Recognition of a Roseimaritima periplasmic protein by a nanobody

The target is a periplasmic protein from Roseimaritima, possibly a single domain of it: MPQLSLDECVSASLLRVCGADVVRDVRCESHEGKVTLTGSVSNREDLAMCGTVARTVPNVRSVDNQLTVADEA

The starting design is a 122-residue nanobody: QVQLVESGGGVVQAGGSLRLSCAASGSSGRILLMAWYRQAPGNVRRLVAAITSSGRMINYEDSVRGRFTISRDNAENTVSLQMNSLKPEDTAIYYCNVVLEDRETREFYDSWGQGTQVTVSS

Backbone model:
Amino acid sequence: MPQLSLDECVSASLLRVCGADVVRDVRCESHEGKVTLTGSVSNREDLAMCGTVARTVPNVRSVDNQLTVADEA
Amino acid sequence: QVQLVESGGGVVQAGGSLRLSCAASGSSGRILLMAWYRQAPGNVRRLVAAITSSGRMINYEDSVRGRFTISRDNAENTVSLQMNSLKPEDTAIYYCNVVLEDRETREFYDSWGQGTQVTVSS
Repeated sequence: MPQLSLDECVSASLLRVCGADVVRDVRCESHEGKVTLTGSVSNREDLAMCGTVARTVPNVRSVDNQLTVADEA
Repeated sequence: QVQLVESGGGVVQAGGSLRLSCAASGSSGRILLMAWYRQAPGNVRRLVAAITSSGRMINYEDSVRGRFTISRDNAENTVSLQMNSLKPEDTAIYYCNVVLEDRETREFYDSWGQGTQVTVSS
């Protein structure tokens, strides 16, 4: 059976902590323990929490938080 | 700039409780999130708990879930960590952290307290 990759573990933690509505447009990639978050969230507090949650996942060495707040245009 | 003052650390027997407090004062940025980290001897600093400024989202490290409670007081920009059922492995220096947004550039930055020692003896 396949094991979850690091980015899948981070995505699962983001979903659990932040909820589907917050992370719907969040993407996660990992390379050698570095996790990069891209996409958008609704506000700056959600953006900050996503970065913090990603850092708590086992085997994450660093987080590059490239999330933006979605524009209403 | 923001200044963080931690308090509430100390020595306690296993099974006991402590309450840590951190007050944030002075700031040119908007506080988005407040957190507690800890660093045991010979180890890296690790997140213990985090709470958004609004209080809407809270995250806990798995090893403290159910034993520790993070909360904040909006009126005083204070974050607290209630630590119950303490174990010797909770022994560490506990650091207050805030994540801020610069109001002009919108860039995130962190500020850290000096740390407070928590020692749990068996």

All structures and binding effects described here are computational predictions, not experimental measurements. Residues are numbered sequentially along each chain, not by an antibody convention.

The nanobody lies against a helical face of the target. CDR1 residues L32 and L33 cover target A48, with L32 extending to R44 and E45, and L33 to M49. In CDR2, T52 rests on target E45 and M49, S54 hydrogen-bonds to E45, R56 pairs with D46, and M57 and N59 reach toward C18 and V17. CDR3 gathers E101, R106 and F108 around target R44, while framework L47 meets target T52 and T56. Each step mutates the best design so far, called the parent.

1. With S54F and M57K, predicted binding drops. In CDR2, F54 cannot supply the serine's hydrogen bonding to target E45 and only grazes it. K57 leaves the methionine's place against target C18, D46 and M49 to form a salt bridge with D21. The new ion pair apparently does not repay these losses, and the parent stays.

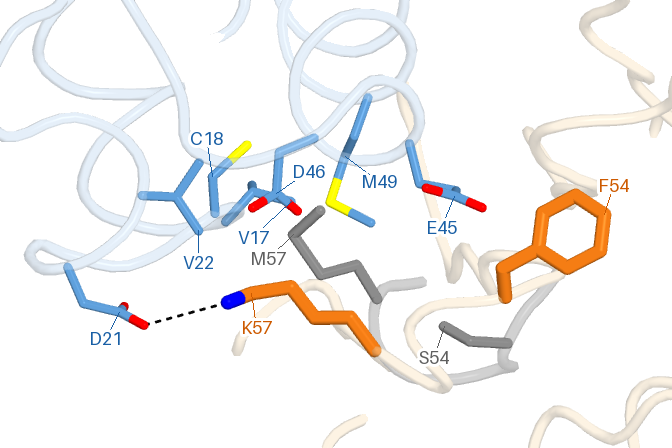
M57K and S54F near target C18, D21, E45 and M49, with old side chains in gray, new ones in orange and target residues in blue. Only one of the repeated predictions is pictured each time, with dashes for its possible hydrogen bonds; only those that persist from model to model count as bonds in the text.

2. L32V and T52W prove affinity-reducing in the model. Both original residues touch target E45, and the variant has no reliable placement on the target. Valine shortens a CDR1 contact while tryptophan adds much bulk beside target M49, but their effects cannot be separated.

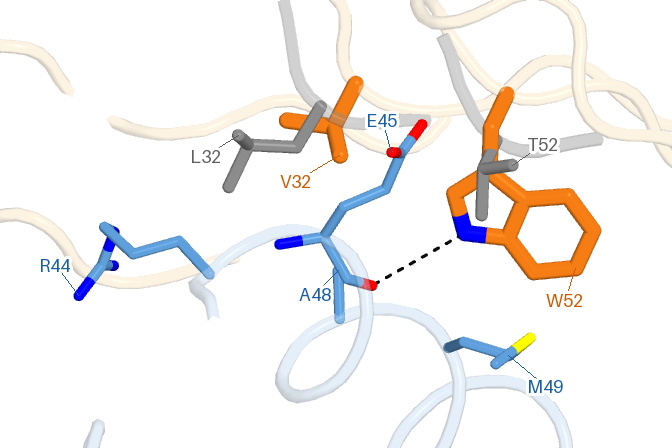
T52W and L32V beside target R44, E45, A48 and M49.

3. Carrying L32F and L33P, the nanobody forms a weaker predicted interaction than the parent. F32 keeps target R44 and E45 but gives up A48, while P33 still meets A48 and M49. The contacts change little and do not clearly explain the decline, though proline may strain CDR1.

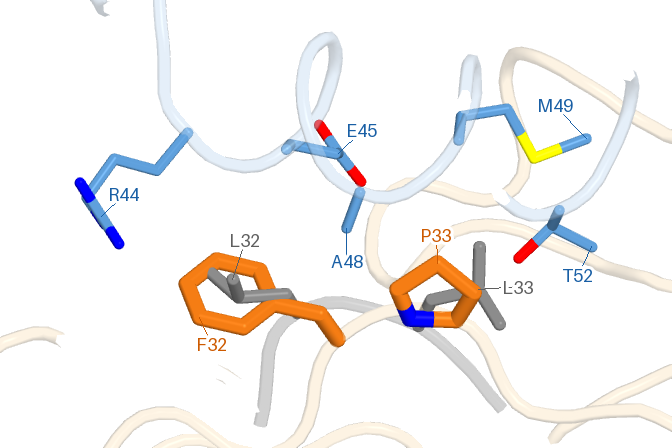
L32F and L33P with target R44, E45, A48 and M49.

4. L33E, I51Y, I58F and E101Q leave the nanobody a much weaker binder in the calculation, with no dependable pose. L33E puts a charge where leucine covers nonpolar target A48 and M49, and E101Q removes the charge that pairs with target R44. Either could be costly, as could the aromatic rings replacing CDR2 isoleucines that scarcely reach the target.

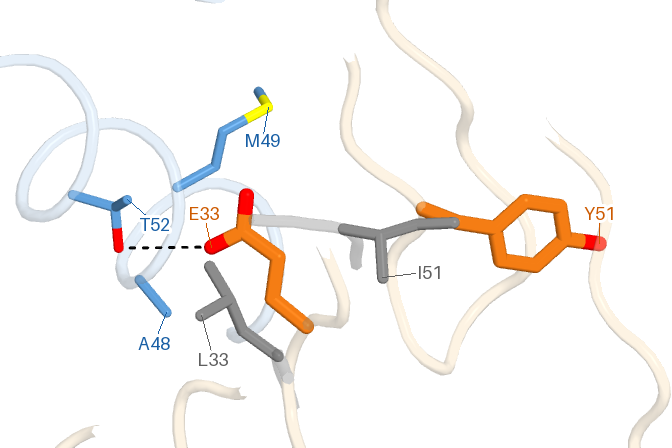
L33E and I51Y near target A48, M49 and T52.

5. For the L32E and T52N variant, computed binding is far weaker than the parent's. No convincing complex emerges. Glutamate at position 32 could be repelled by target E45, and asparagine lacks the threonine methyl group that may suit target M49.

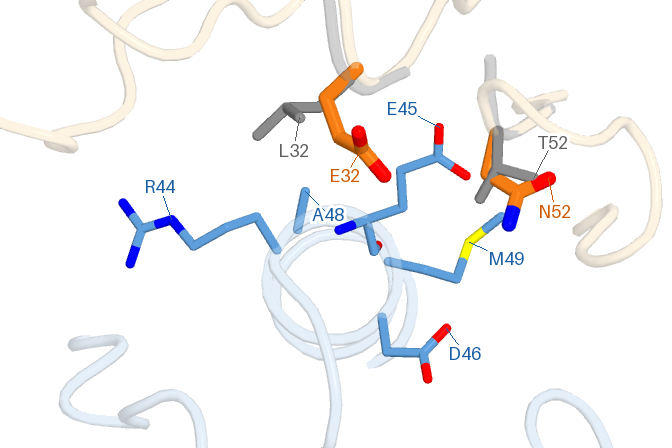
L32E and T52N, laid onto the parent's pose, near target R44, E45 and M49.

6. Here L32Y and F108L raise predicted binding, and the variant becomes the parent. Y32 lies against target R44 and E45 and adds a hydrogen bond to R44, which leucine cannot make. The smaller L108 in CDR3 keeps target R44 and A48 but releases L47. Nearby, nanobody V99 meets target A48, and S53 and R56 hydrogen-bond to target E45 and N43. The paired mutations may fit better around R44, but neither can be credited alone.

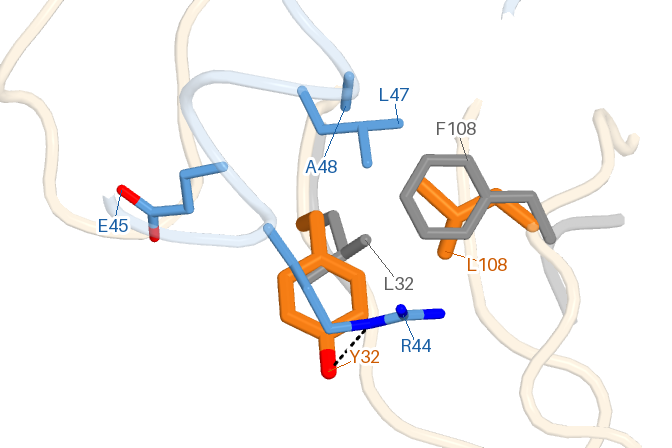
L32Y and F108L around target R44, E45, L47 and A48.

7. With I51E and S53F in CDR2, binding falls in the model. E51 loses the isoleucine's marginal contact with target M49, while F53 preserves the backbone hydrogen bond to target E45. Nanobody L33 slips from target A48 to target T52, and A50 leaves M49, suggesting that the core packing is disturbed indirectly.

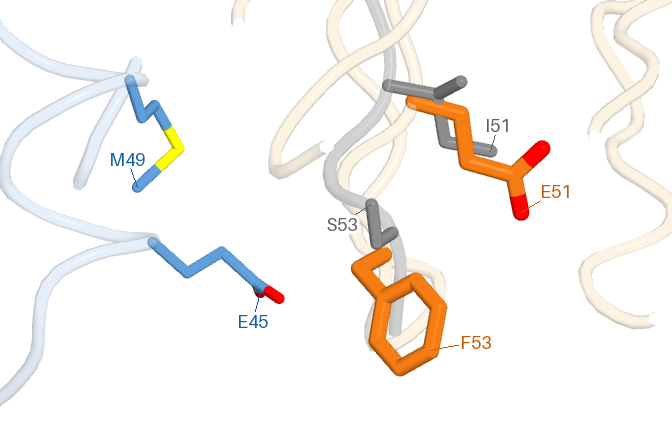
S53F and I51E near target E45 and M49.

8. E101H and D110A are predicted to reduce affinity sharply. In the parent, these CDR3 carboxylates form salt bridges with target R44 and R55, respectively. H101 still touches and hydrogen-bonds to R44, but A110 has no lasting contact, and framework Y37 loses its hydrogen bond to R55. Charge pairing with the target's arginines appears hard to replace.

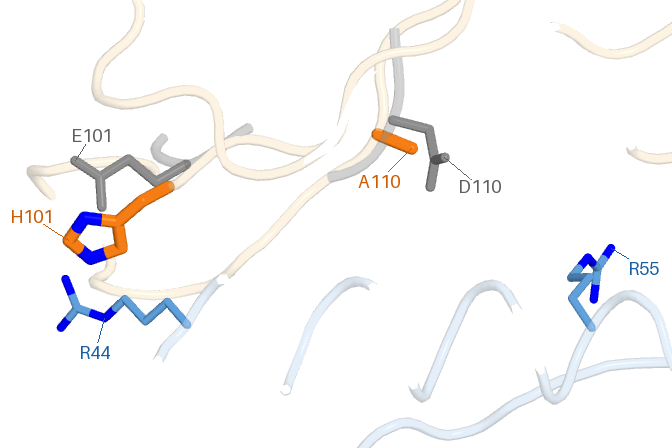
E101H and D110A with target R44 and R55.

9. Bearing L33F and S53D, the nanobody makes a far weaker modelled interaction than the parent. The pose shifts, and F33 meets target M49 and T52 in place of A48 and M49. D53 loses the backbone hydrogen bond to target E45, and Y37 lets go of target R55. A ring too large for the leucine's site and an acid near E45 are both plausible causes.

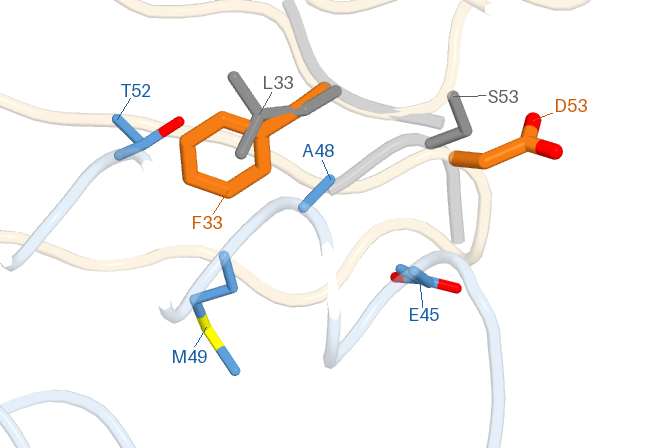
L33F and S53D beside target E45, A48, M49 and T52.

10. S54N and V99I make the nanobody a stronger predicted binder, and both are carried forward. I99 keeps the valine's contact with target A48, and its extra carbon may fill the space better. N54 rests against target E45 without the serine's hydrogen bonding, while nanobody R30 gains a salt bridge to E45. Hydrogen bonds from nanobody Y32, S53 and R56 also disappear, so the contacts explain the gain only in part.

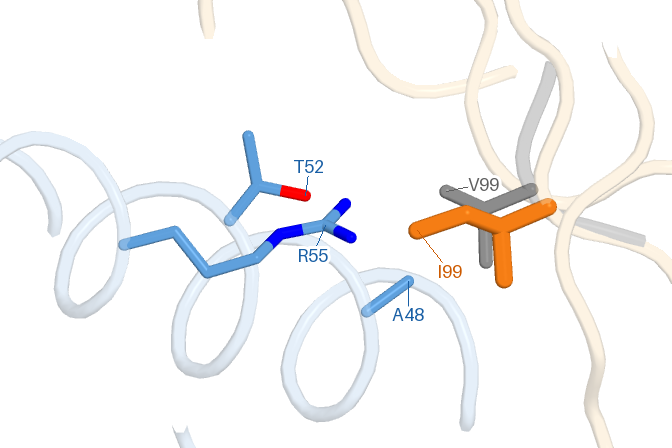
V99I near target A48, T52 and R55.

11. In the Y32R and L108I variant, predicted binding falls far below the parent's. The model finds no trustworthy pose. Both original residues lie against target R44, where a new arginine risks repulsion and isoleucine, branching closer to the backbone than leucine, may fit poorly.

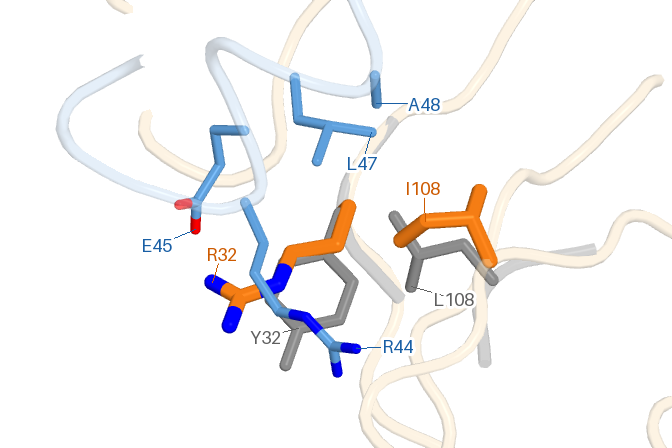
Y32R and L108I, superposed on the parent's pose, around target R44, E45 and A48.

12. Here I99M and L108F lower computed binding greatly. M99 still touches target A48, and F108 regains L47 and A48 alongside R44, yet nanobody Y37 loses its hydrogen bond to target R55. Crowding in CDR3 is a possible reason, consistent with step 6. Touching more of the target need not mean fitting it better.

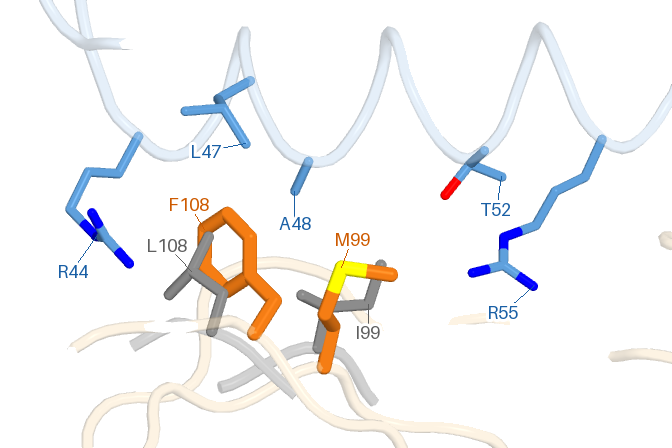
L108F and I99M with target R44, L47, A48 and R55.

13. With T52Y, M57V, N59V and D110Q, modelled binding drops steeply, and the nanobody's placement becomes uncertain. Tyrosine adds bulk beside target E45 and M49, V57 may be too short to span target C18, D46 and M49, and V59 alters the contact with V17. Q110 also lacks the charge for target R55. No single cause can be assigned.

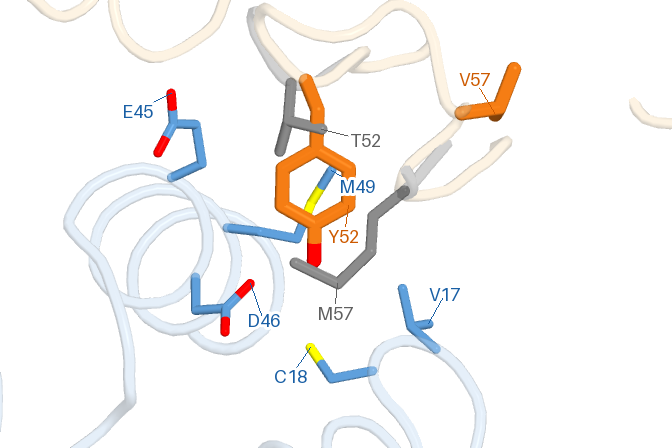
M57V and T52Y, laid onto the parent's pose, near target C18, E45, D46 and M49.

14. T52V and D110P are affinity-reducing by prediction. V52, nearly threonine's shape without its hydroxyl, keeps target E45 and M49. P110 loses the salt bridge to target R55, and Y37's hydrogen bond goes with it. The visible damage is at R55, though the missing hydroxyl may also matter.

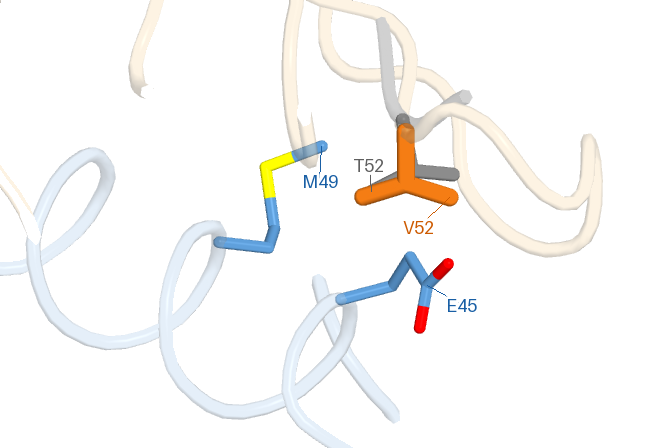
T52V against target E45 and M49.

15. Carrying I51M, T52L, M57L and R106L, the nanobody is expected to bind far more weakly than the parent. No settled pose is found. The CDR2 mutations reshape the surface facing target M49, so hydrophobic character alone seems insufficient there. R106L removes a like charge near target R44, but also replaces a residue engaged in a backbone hydrogen bond with it.

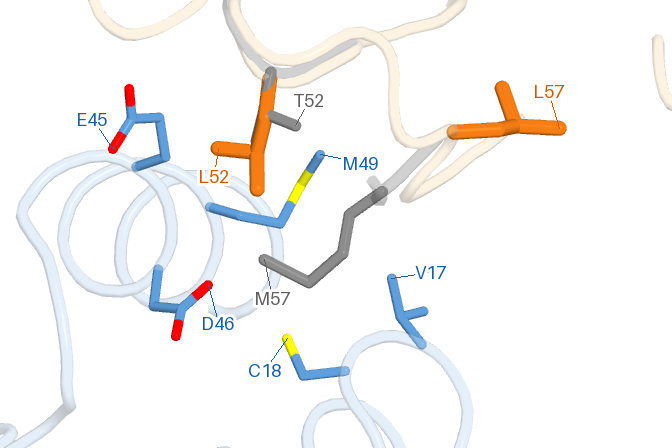
M57L and T52L, superposed on the parent's pose, near target C18, E45, D46 and M49.

16. T52P and D110Y leave the nanobody a much weaker binder in the model. P52 retains target E45 and M49, and nanobody R56 gains a salt bridge with target D46. Y110 lies against target R55 and hydrogen-bonds to it, but offers no negative charge. The lost ion pair, or proline's constraint on CDR2, may account for the fall.

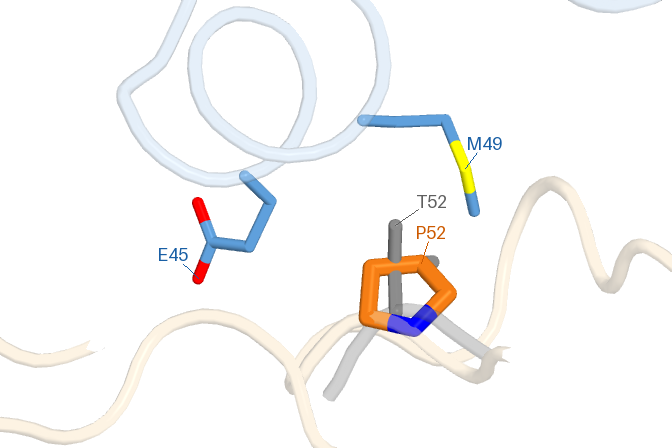
T52P beside target E45 and M49.

17. For the variant with I51F, N59M, E101D and D110E, predicted binding is stronger than the parent's, and it becomes the new parent. Where N59 touches target V17 and M49, M59 reaches V17, V53 and T56, a largely nonpolar patch suited to methionine. D101 and E110 change length but keep their salt bridges to target R44 and R55. F51, like isoleucine, only brushes target M49. M59 is an attractive explanation, but it is not tested alone.

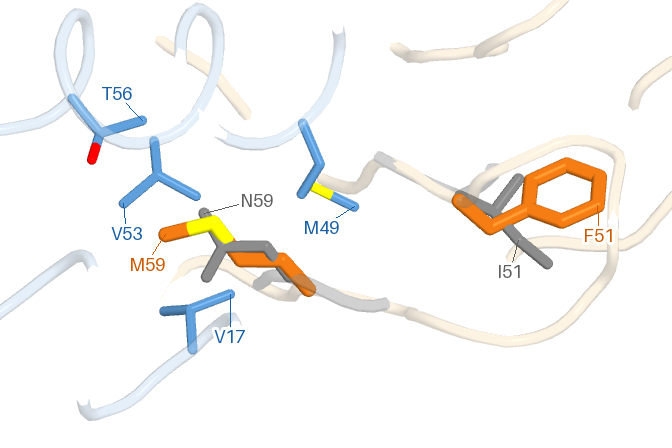
N59M and I51F with target V17, M49, V53 and T56.

18. Here T52I and S53H lower predicted binding severely. The variant cannot be placed with confidence. Threonine sits against target E45 and M49, with serine just reaching E45, and enlarging both may overfill this part of the CDR2 interface.

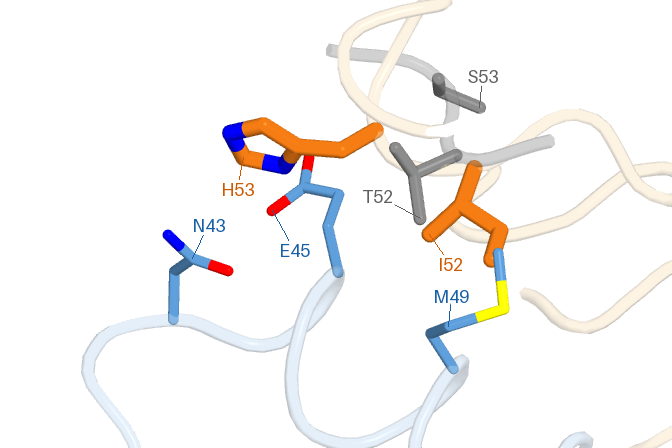
T52I and S53H, laid onto the parent's pose, near target N43, E45 and M49.

19. With Y32A and L108A, binding declines in the model, and the parent is kept. A32 still touches target R44 and E45, but A108 no longer holds R44. Nanobody R30 moves against R44, bringing like charges together. The alanines probably leave too little surface around this arginine.

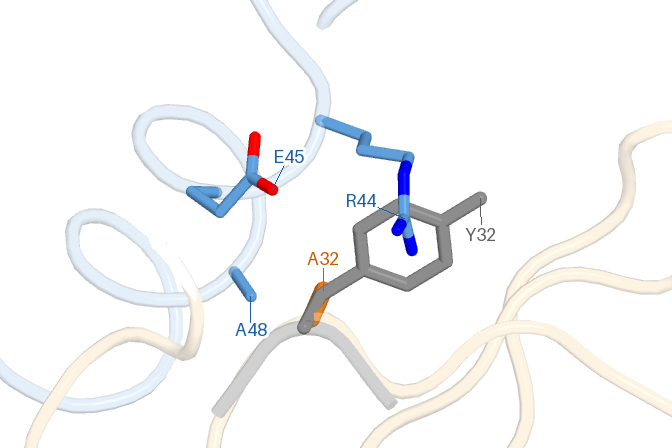
Y32A with target R44, E45 and A48.

The best design is that of step 17, carrying L32Y, I51F, S54N, N59M, V99I, E101D, F108L and D110E. Its interface is modelled with confidence, and its predicted binding is far stronger than that of the start.

Its sequence is: QVQLVESGGGVVQAGGSLRLSCAASGSSGRIYLMAWYRQAPGNVRRLVAAFTSNGRMIMYEDSVRGRFTISRDNAENTVSLQMNSLKPEDTAIYYCNVILDDRETRELYESWGQGTQVTVSS

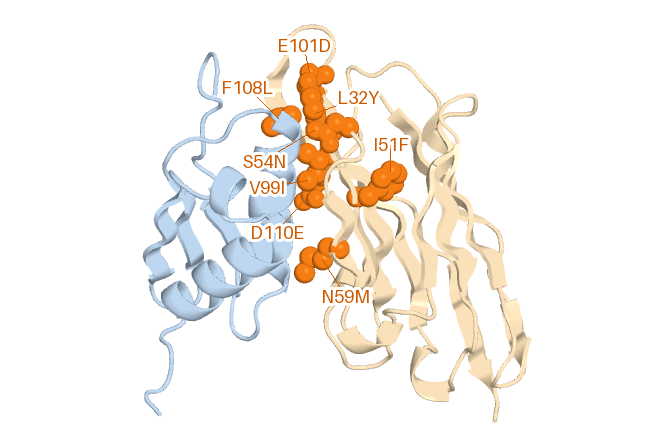
The final complex, with the target in pale blue, the nanobody in pale orange and side chains that differ from the start as orange spheres.

The predictions favor a binder that covers the target's nonpolar helical surface closely and meets its flanking arginines with acids. Because mutations are always tested in groups, the preferences at individual positions are inferences. At the center, nanobody L33 and I99 supply aliphatic cover for target A48, while L33, T52 and M57 surround target M49. M59 extends the interface to target V17, V53 and T56, and framework L47 lies against target T52 and T56. Target R44 is best served by an acid at nanobody position 101, with Y32 and L108 alongside and R106 providing a backbone hydrogen bond. Target R55 calls for an acid at position 110, supported by Y37. Target E45 is met by Y32, T52 and the small, polar N54.

The predictions disfavor removing either acid, placing a charge at position 32 or 33, enlarging position 53, and returning phenylalanine to position 108. Every variant that replaces nanobody L33, T52 or M57 fares worse, and those with a larger residue at position 52 lose a reliable pose. The modelled gains come from keeping this core and the charge pairs while adjusting the side chains around them.